# Reading side-chain swaps in a nanobody against a Leptospira response regulator

The target is a putative two-component response regulator from Leptospira.

Target sequence: MNPRICIIDDDKIYQFTTKKIIANAGITVEVLIFSDAENALSFFQEESDNVSQLPDIVFLDINMPFMDGWQFLEAVEPLLSKFPKPIRIYLVSSSVDDADTERAAKIPYVSGYIFKPFTKEKLLDSLAHLQS

Starting nanobody, numbered sequentially along the chain: EVQLLESGGGEVQPGGSLRLSCAASGFTVSDYFMSWYRQAPGKQREWVSEIQRSGRTYYAESVKGRFTISRDNAKNTLYLQMSSLRAEDTAVYYCAKPPFYIGSVNSIHWGQGTLVTVKP

Co-folded model of the target and the binder:
Amino acid sequence: MNPRICIIDDDKIYQFTTKKIIANAGITVEVLIFSDAENALSFFQEESDNVSQLPDIVFLDINMPFMDGWQFLEAVEPLLSKFPKPIRIYLVSSSVDDADTERAAKIPYVSGYIFKPFTKEKLLDSLAHLQS
Amino acid sequence: EVQLLESGGGEVQPGGSLRLSCAASGFTVSDYFMSWYRQAPGKQREWVSEIQRSGRTYYAESVKGRFTISRDNAKNTLYLQMSSLRAEDTAVYYCAKPPFYIGSVNSIHWGQGTLVTVKP
């Protein structure tokens, strides 16, 4: 089965750039994109027991309108026990502020914090556990 | 300095059991998702099992029901309990710690490995 990567980011230019980085990384993956966190949450609610549709990795932007990345994390938390496979959630942000990085580290279902810009090297580092 | 020291490997008959240990230093095991990998001779390293920071556990299909990952936070140690061992489980087993902050100087850390041999 190919790894499935989910991108949650309201910036359509950044979505497209990230998709191109993935395409040029020399790996075969499936990509799922949401422009807003509420639609992403609905997808996870609807597919919460569906291993073939759920992503293996989520790249979650923090700064989004209406529902930000922190609010998404809070809303998805009750669904985690329903997921039939590991889903690694990485926060993606420009912020190097200790408050943001420390907040992320205290959330036990956050797998990591990726400092922007998103690059091929950072992509491959986050996927290292899925490559056999 | 981060160190991961695997132990508990050895030679075992089919159907037997072993418990692997990964003693960690330089970080707190429960602050990271931790994984076991294995590499058979001439093959690529493959993922075996994971324990997430929350305590949730996951297994490769080939080991599900036979292997159990756990951790002892007081000893800062990760474990892999292996039972119903088969010849295809013969490999060097590694524990692994990924970085939390990506885009810094941190990288994935591997242990040195411990050999498990299941005799036919």

Every structure and outcome here is a computed prediction, and none is a measurement.

## 1. F100R and G103W

Both swaps sit in the binder's CDR3. F100 rests against target A104, A105 and V110 through Y113, and shares a backbone hydrogen bond with Y113. G103 only grazes target F115 and K122.

The variant scores far below the starting design, which remains the incumbent, and has no reliable bound structure. Arginine probably suits phenylalanine's largely uncharged patch poorly, though the bulk of tryptophan could also be responsible.

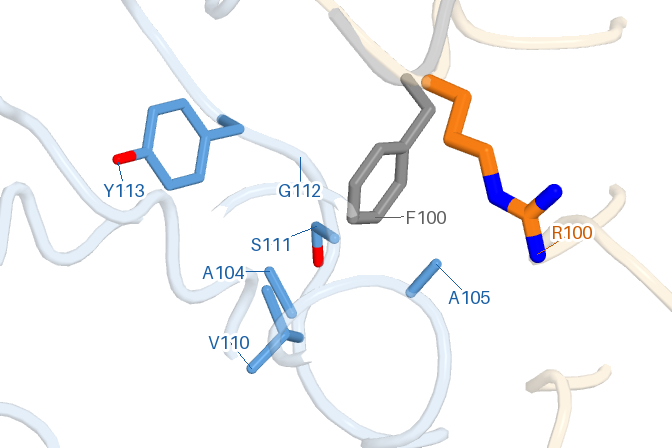
F100R beside target A104, A105 and Y113, with the old side chain gray, the new one orange and target residues blue. The close-ups each come from a single predicted structure, whose polar contacts are dashed; the text follows the consensus of the predictions, so the two can differ.

## 2. F33S and F100L

In CDR1, F33 lies against target R88 and S111, while F100 covers the target patch around A105 and Y113.

Replacing both rings is predicted to be very harmful, and no convincing complex forms. Leucine keeps the hydrophobic character but lacks a flat face, and serine keeps neither. Either loss could matter.

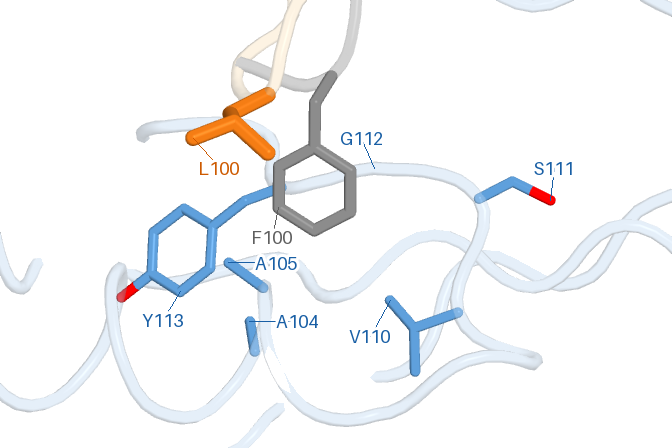
F100L among target A104, A105 and V110 through Y113.

## 3. Y58L and G103E

Y58 in CDR2 leans on target loop residues K85 and P86. G103 makes only glancing contact with target F115 and K122.

Predicted affinity rises, and both swaps enter the incumbent. L58 keeps the P86 contact, and E103 now sits against F115. In the framework, W47 takes over packing on target H129 from Y37, and Q44 leaves target S132. Glutamate may help by offering F115 a carbon stem and bringing negative charge near K122, but its share cannot be separated from that of Y58L.

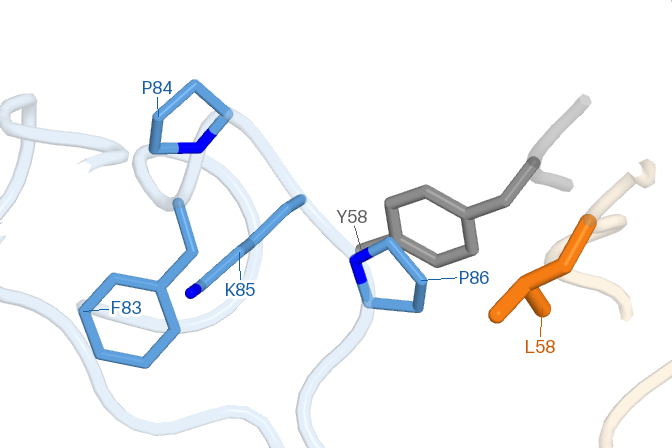
Y58L next to the target stretch from F83 to P86.

## 4. F100G and E103W

This variant removes the side chain that contacts target A104, A105 and Y113, and puts a large ring where E103 meets target F115.

It is predicted to destabilize the complex severely, leaving the binder's placement uncertain. Glycine can still make backbone hydrogen bonds, but it gives up the packing and probably loosens the loop. A ring three positions along does not appear to compensate.

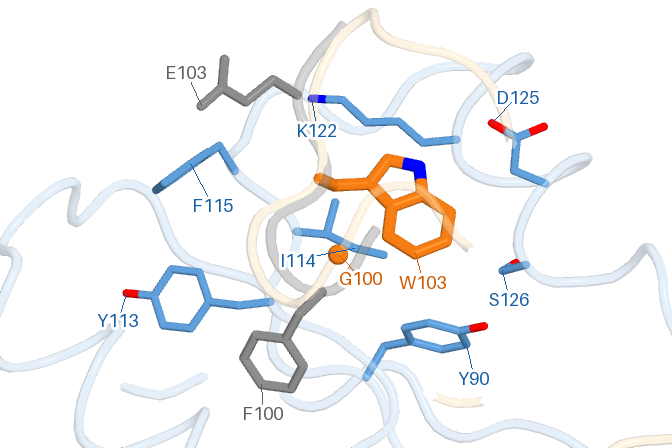
E103W and F100G with target Y113, I114, F115 and K122.

## 5. F33T, E50Q and R56E

Binder F33 touches target R88 and S111, and E50 in CDR2 forms a salt bridge with that same arginine. In the incumbent, R56 hydrogen bonds to the backbone of target F83 and K85.

The variant is predicted to bind far more weakly, with no dependable contacts to inspect. Each swap has a plausible cost: threonine offers less surface, glutamine cannot form the salt bridge, and glutamate cannot donate hydrogen bonds to backbone carbonyls.

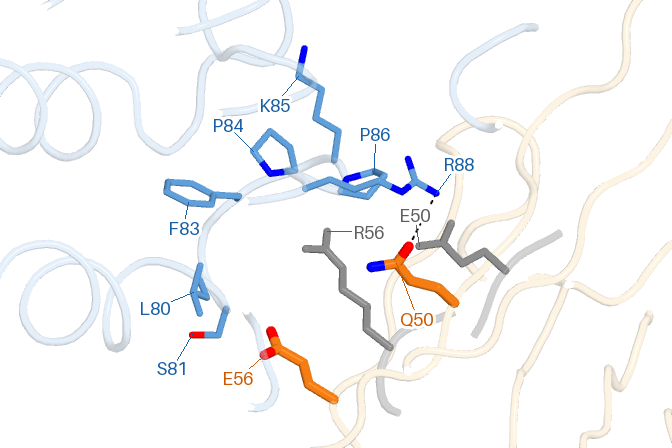
R56E and E50Q near target F83, K85, P86 and R88.

## 6. F33S and Q52S

Serine replaces both F33, which contacts target R88 and S111, and CDR2's Q52, which just brushes target P86 and I87.

The pair scores below the incumbent. The binder still docks, and its R56 gains a hydrogen bond to the backbone of target L80, but neither serine holds a lasting contact. Losing the ring against R88 is the likelier cost, since Q52 touches so little.

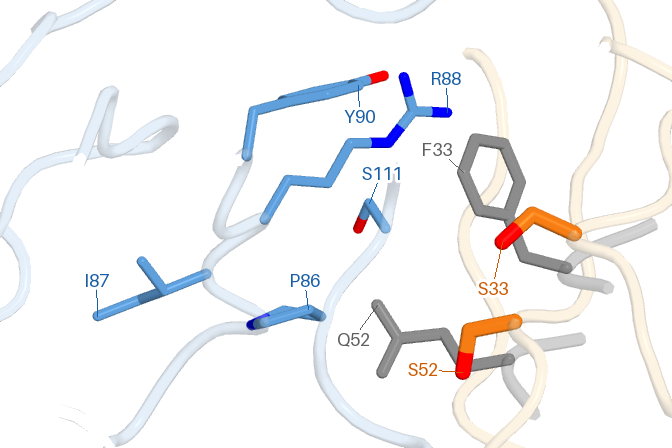
F33S and Q52S with target P86, I87, R88 and S111.

## 7. E50R, R53H and R56L

All three swaps fall in CDR2. E50 pairs with target R88, and R56 bonds to the backbone of target F83 and K85. R53 lies on target P108 while hydrogen bonding to the backbone of A105, I107 and V110.

Predicted affinity falls steeply, and the binder finds no settled position. E50R would put like charges face to face. Histidine probably cannot match arginine's reach, and a leucine side chain makes no hydrogen bonds.

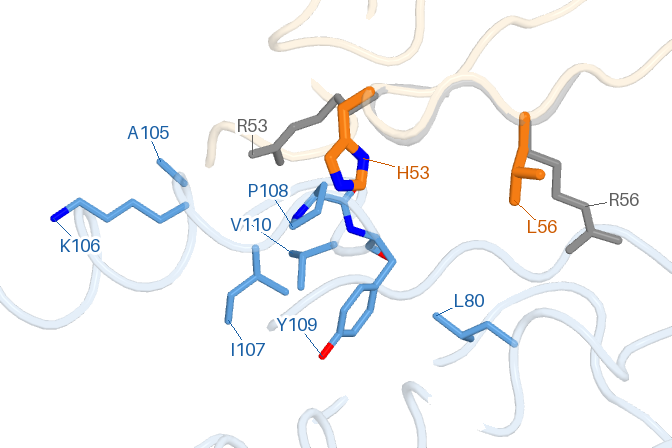
R53H and R56L overlaid on the incumbent's pose, near target L80 and A105 through V110.

## 8. R53H, Y101R and E103S

R53 grips the target backbone around P108. In CDR3, Y101 contacts target T101, Y113 and F115 and hydrogen bonds to the T101 backbone, while binder E103 also touches F115.

The combination is predicted to be strongly harmful and yields no trustworthy docking. It likely weakens two sites together, shortening the hydrogen bond donor at position 53 and stripping packing from target F115.

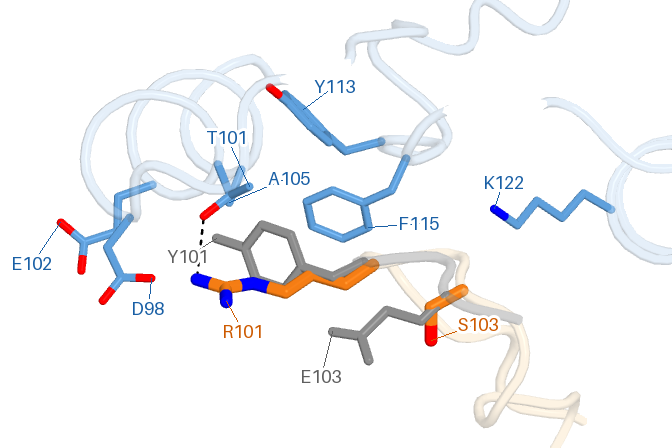
Y101R and E103S beside target T101, Y113, F115 and K122.

## 9. S35D and N106L

S35 in CDR1 lightly touches target R88, and N106 in CDR3 does the same with target D125.

The variant scores far below the incumbent, with no clear binding mode. Such faint contacts do not explain so large a drop. Aspartate might seem a natural partner for R88, but it could crowd negative charge near binder E50, or leucine could disturb CDR3.

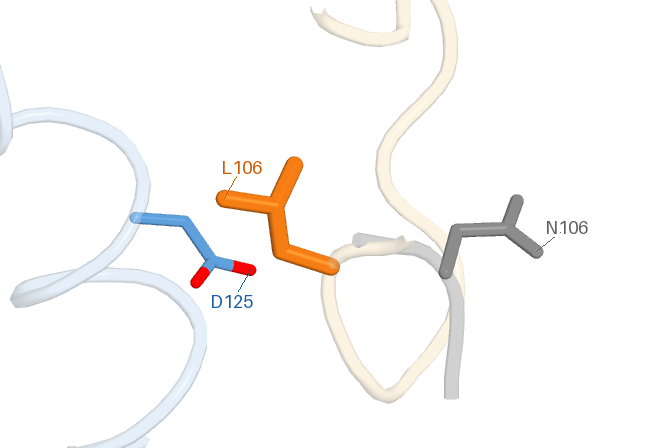
N106L next to target D125.

## 10. R56G, F100R and E103W

R56 bonds to the backbone of target F83 and K85, F100 occupies the patch between target A104 and Y113, and E103 rests on target F115.

These swaps are predicted to destabilize the complex greatly, and no credible arrangement emerges. Arginine at 100 with tryptophan at 103 fares as poorly as in the first variant, so the drop says little about R56G.

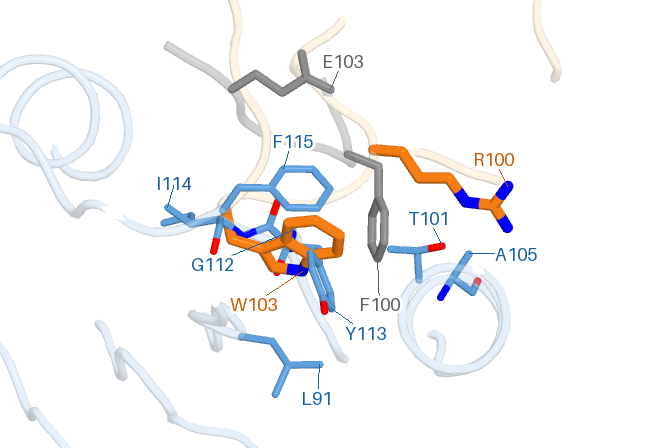
F100R and E103W overlaid on the incumbent's pose, with target A105, Y113 and F115.

## 11. R56A, P98G and V105R

Alanine removes the R56 side chain that reaches the backbone of target F83 and K85. In CDR3, neither P98 nor V105 keeps regular contact with the target.

The variant is predicted to bind more tightly and becomes the incumbent. A56 nestles against target P86, G98 has no lasting contact, and R105 skims target D125. The R56 hydrogen bonds thus look dispensable here. The gain might come from compact packing on proline, altered CDR3 flexibility or attraction to D125.

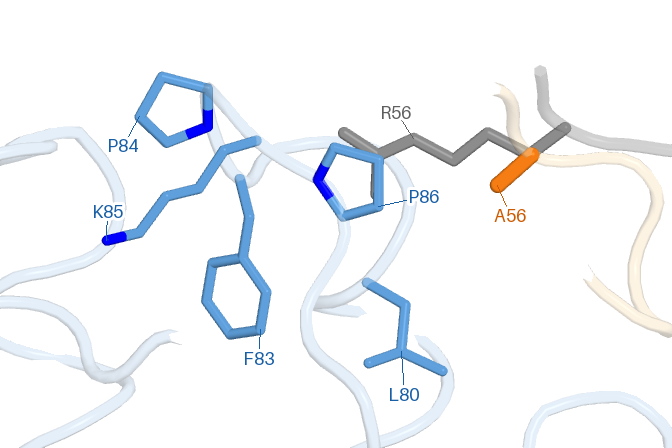
R56A beside target L80 and F83 through P86.

## 12. A56R and F100M

A56, now against target P86, reverts to arginine. Methionine replaces F100 on the target patch around A105 and Y113.

Predicted affinity falls sharply, and the bound geometry is unresolved. Earlier incumbents dock with R56, so suspicion rests mainly on F100M. A flexible hydrophobic chain may be a poor stand-in for a rigid ring.

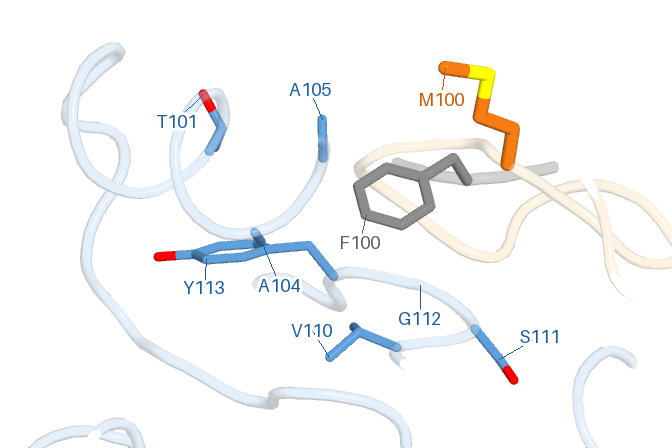
F100M among target A104, A105, V110 and Y113.

## 13. R53A and E103Y

R53 hydrogen bonds to the backbone of target A105, I107 and V110 and presses on A105 and P108. E103 contacts target F115 and, in this incumbent, bonds through its own backbone to target K122.

The variant scores far below the incumbent and cannot be placed with confidence. Alanine cannot replace arginine's hydrogen bond network, which is the simplest explanation, although tyrosine may also fit badly.

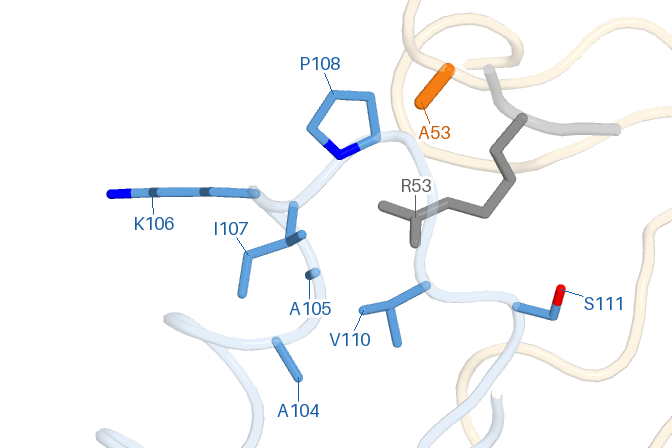
R53A with target A105, I107, P108 and V110.

## 14. F33Y and I102L

F33 lies against target R88. I102 in CDR3 tucks against target Y90, I114 and K122, and its backbone pairs with the target strand at Y113 and F115.

The variant is predicted to bind much more weakly and docks differently. Y33 now meets target E121 and K122 and hydrogen bonds to D125, while L102 only grazes target S111, G112 and H129. Isoleucine's beta branching favors an extended backbone, so leucine may undermine the strand pairing. The added hydroxyl at 33 could also drive the shift.

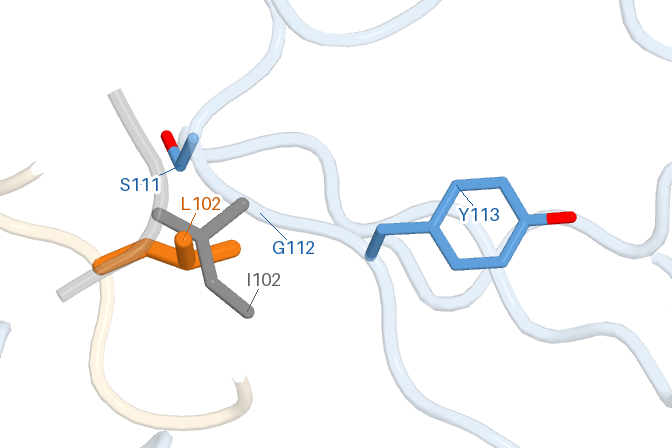
I102L near target S111, G112 and Y113, with the incumbent overlaid on the variant's pose.

## 15. F100W, Y101W and E103H

F100 and Y101 both contact target Y113, with F100 also reaching target A104 and A105, and Y101 reaching target T101 and F115. Binder E103 touches target F115 and K122.

The swaps are predicted to be very harmful, giving no well-defined complex. Keeping both positions aromatic is apparently insufficient in this combination. Tryptophan may be too large, and Y101W also removes the tyrosine hydroxyl.

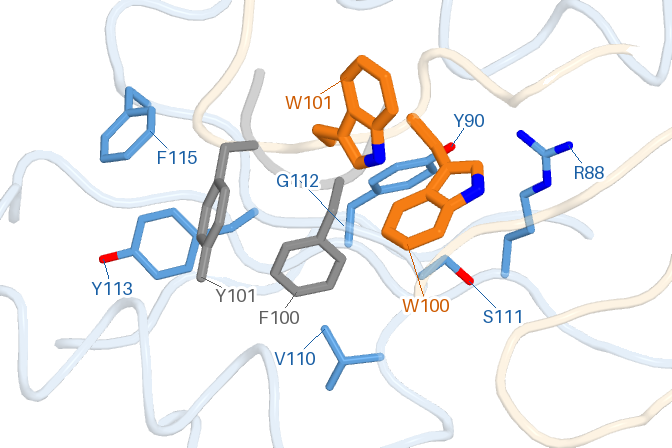
F100W and Y101W overlaid on the incumbent's pose, with target V110 through Y113 and F115.

## 16. R105G and I108M

In CDR3, R105 makes marginal contact with target D125, and I108 has no consistent target partner.

The pair is predicted to stabilize the complex and joins the incumbent. G105 lightly touches target E121, K122 and D125, M108 has no lasting contact, and binder N106 loses its packing against D125. These contacts do not explain the gain, though glycine might let the loop settle more comfortably beside the target helix.

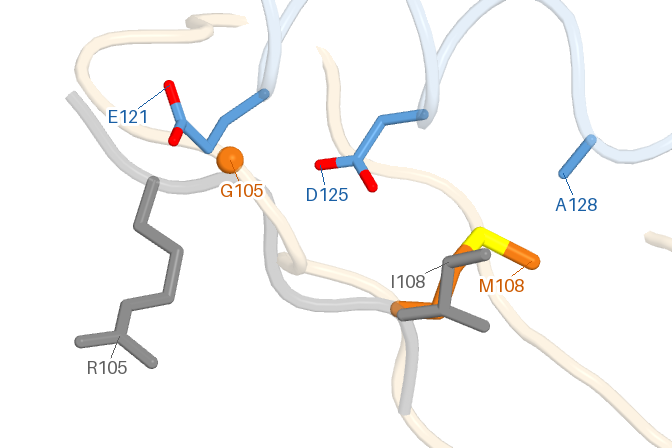
R105G and I108M near target E121, D125 and A128.

## The final design and what the target wants

Variant 16 is the best overall, carrying R56A, Y58L, P98G, G103E, V105G and I108M relative to the start. It scores far above the starting design, and its interface is predicted with moderate confidence.

Final sequence: EVQLLESGGGEVQPGGSLRLSCAASGFTVSDYFMSWYRQAPGKQREWVSEIQRSGATLYAESVKGRFTISRDNAKNTLYLQMSSLRAEDTAVYYCAKGPFYIESGNSMHWGQGTLVTVKP

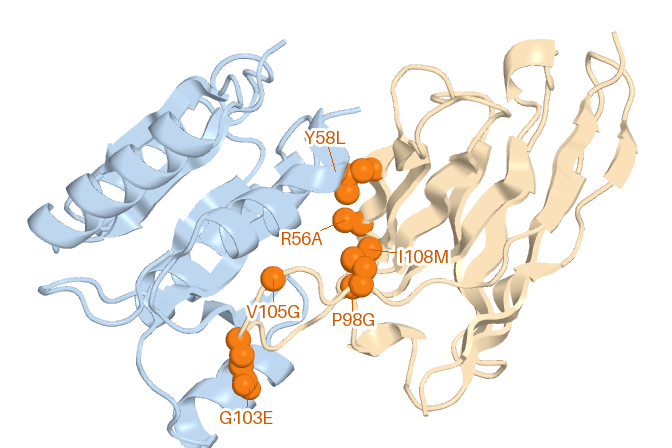
The final complex, with the target pale blue, the binder pale orange and side chains that differ from the start as orange spheres.

The predictions favor a CDR3 that pairs its backbone with the target strand at Y113 and F115, presenting phenylalanine at 100, tyrosine at 101 and beta-branched isoleucine at 102. They also favor binder R53 for bonding to the backbone around target P108, and an acidic E50 with an aromatic F33 against target R88.

Around that core, the preferred binder has modest nonpolar side chains at 56 and 58 against target P86, glutamate at 103 against target F115, and glycines at 98 and 105. Every gain comes from swaps outside the core.

The predictions argue against replacing F100, even with another hydrophobic residue, and against shortening R53, removing the E50 charge or putting rings at 103. Light contact does not guarantee a free position either, as S35D with N106L shows. Since every variant combines swaps, these preferences for individual positions remain inferences.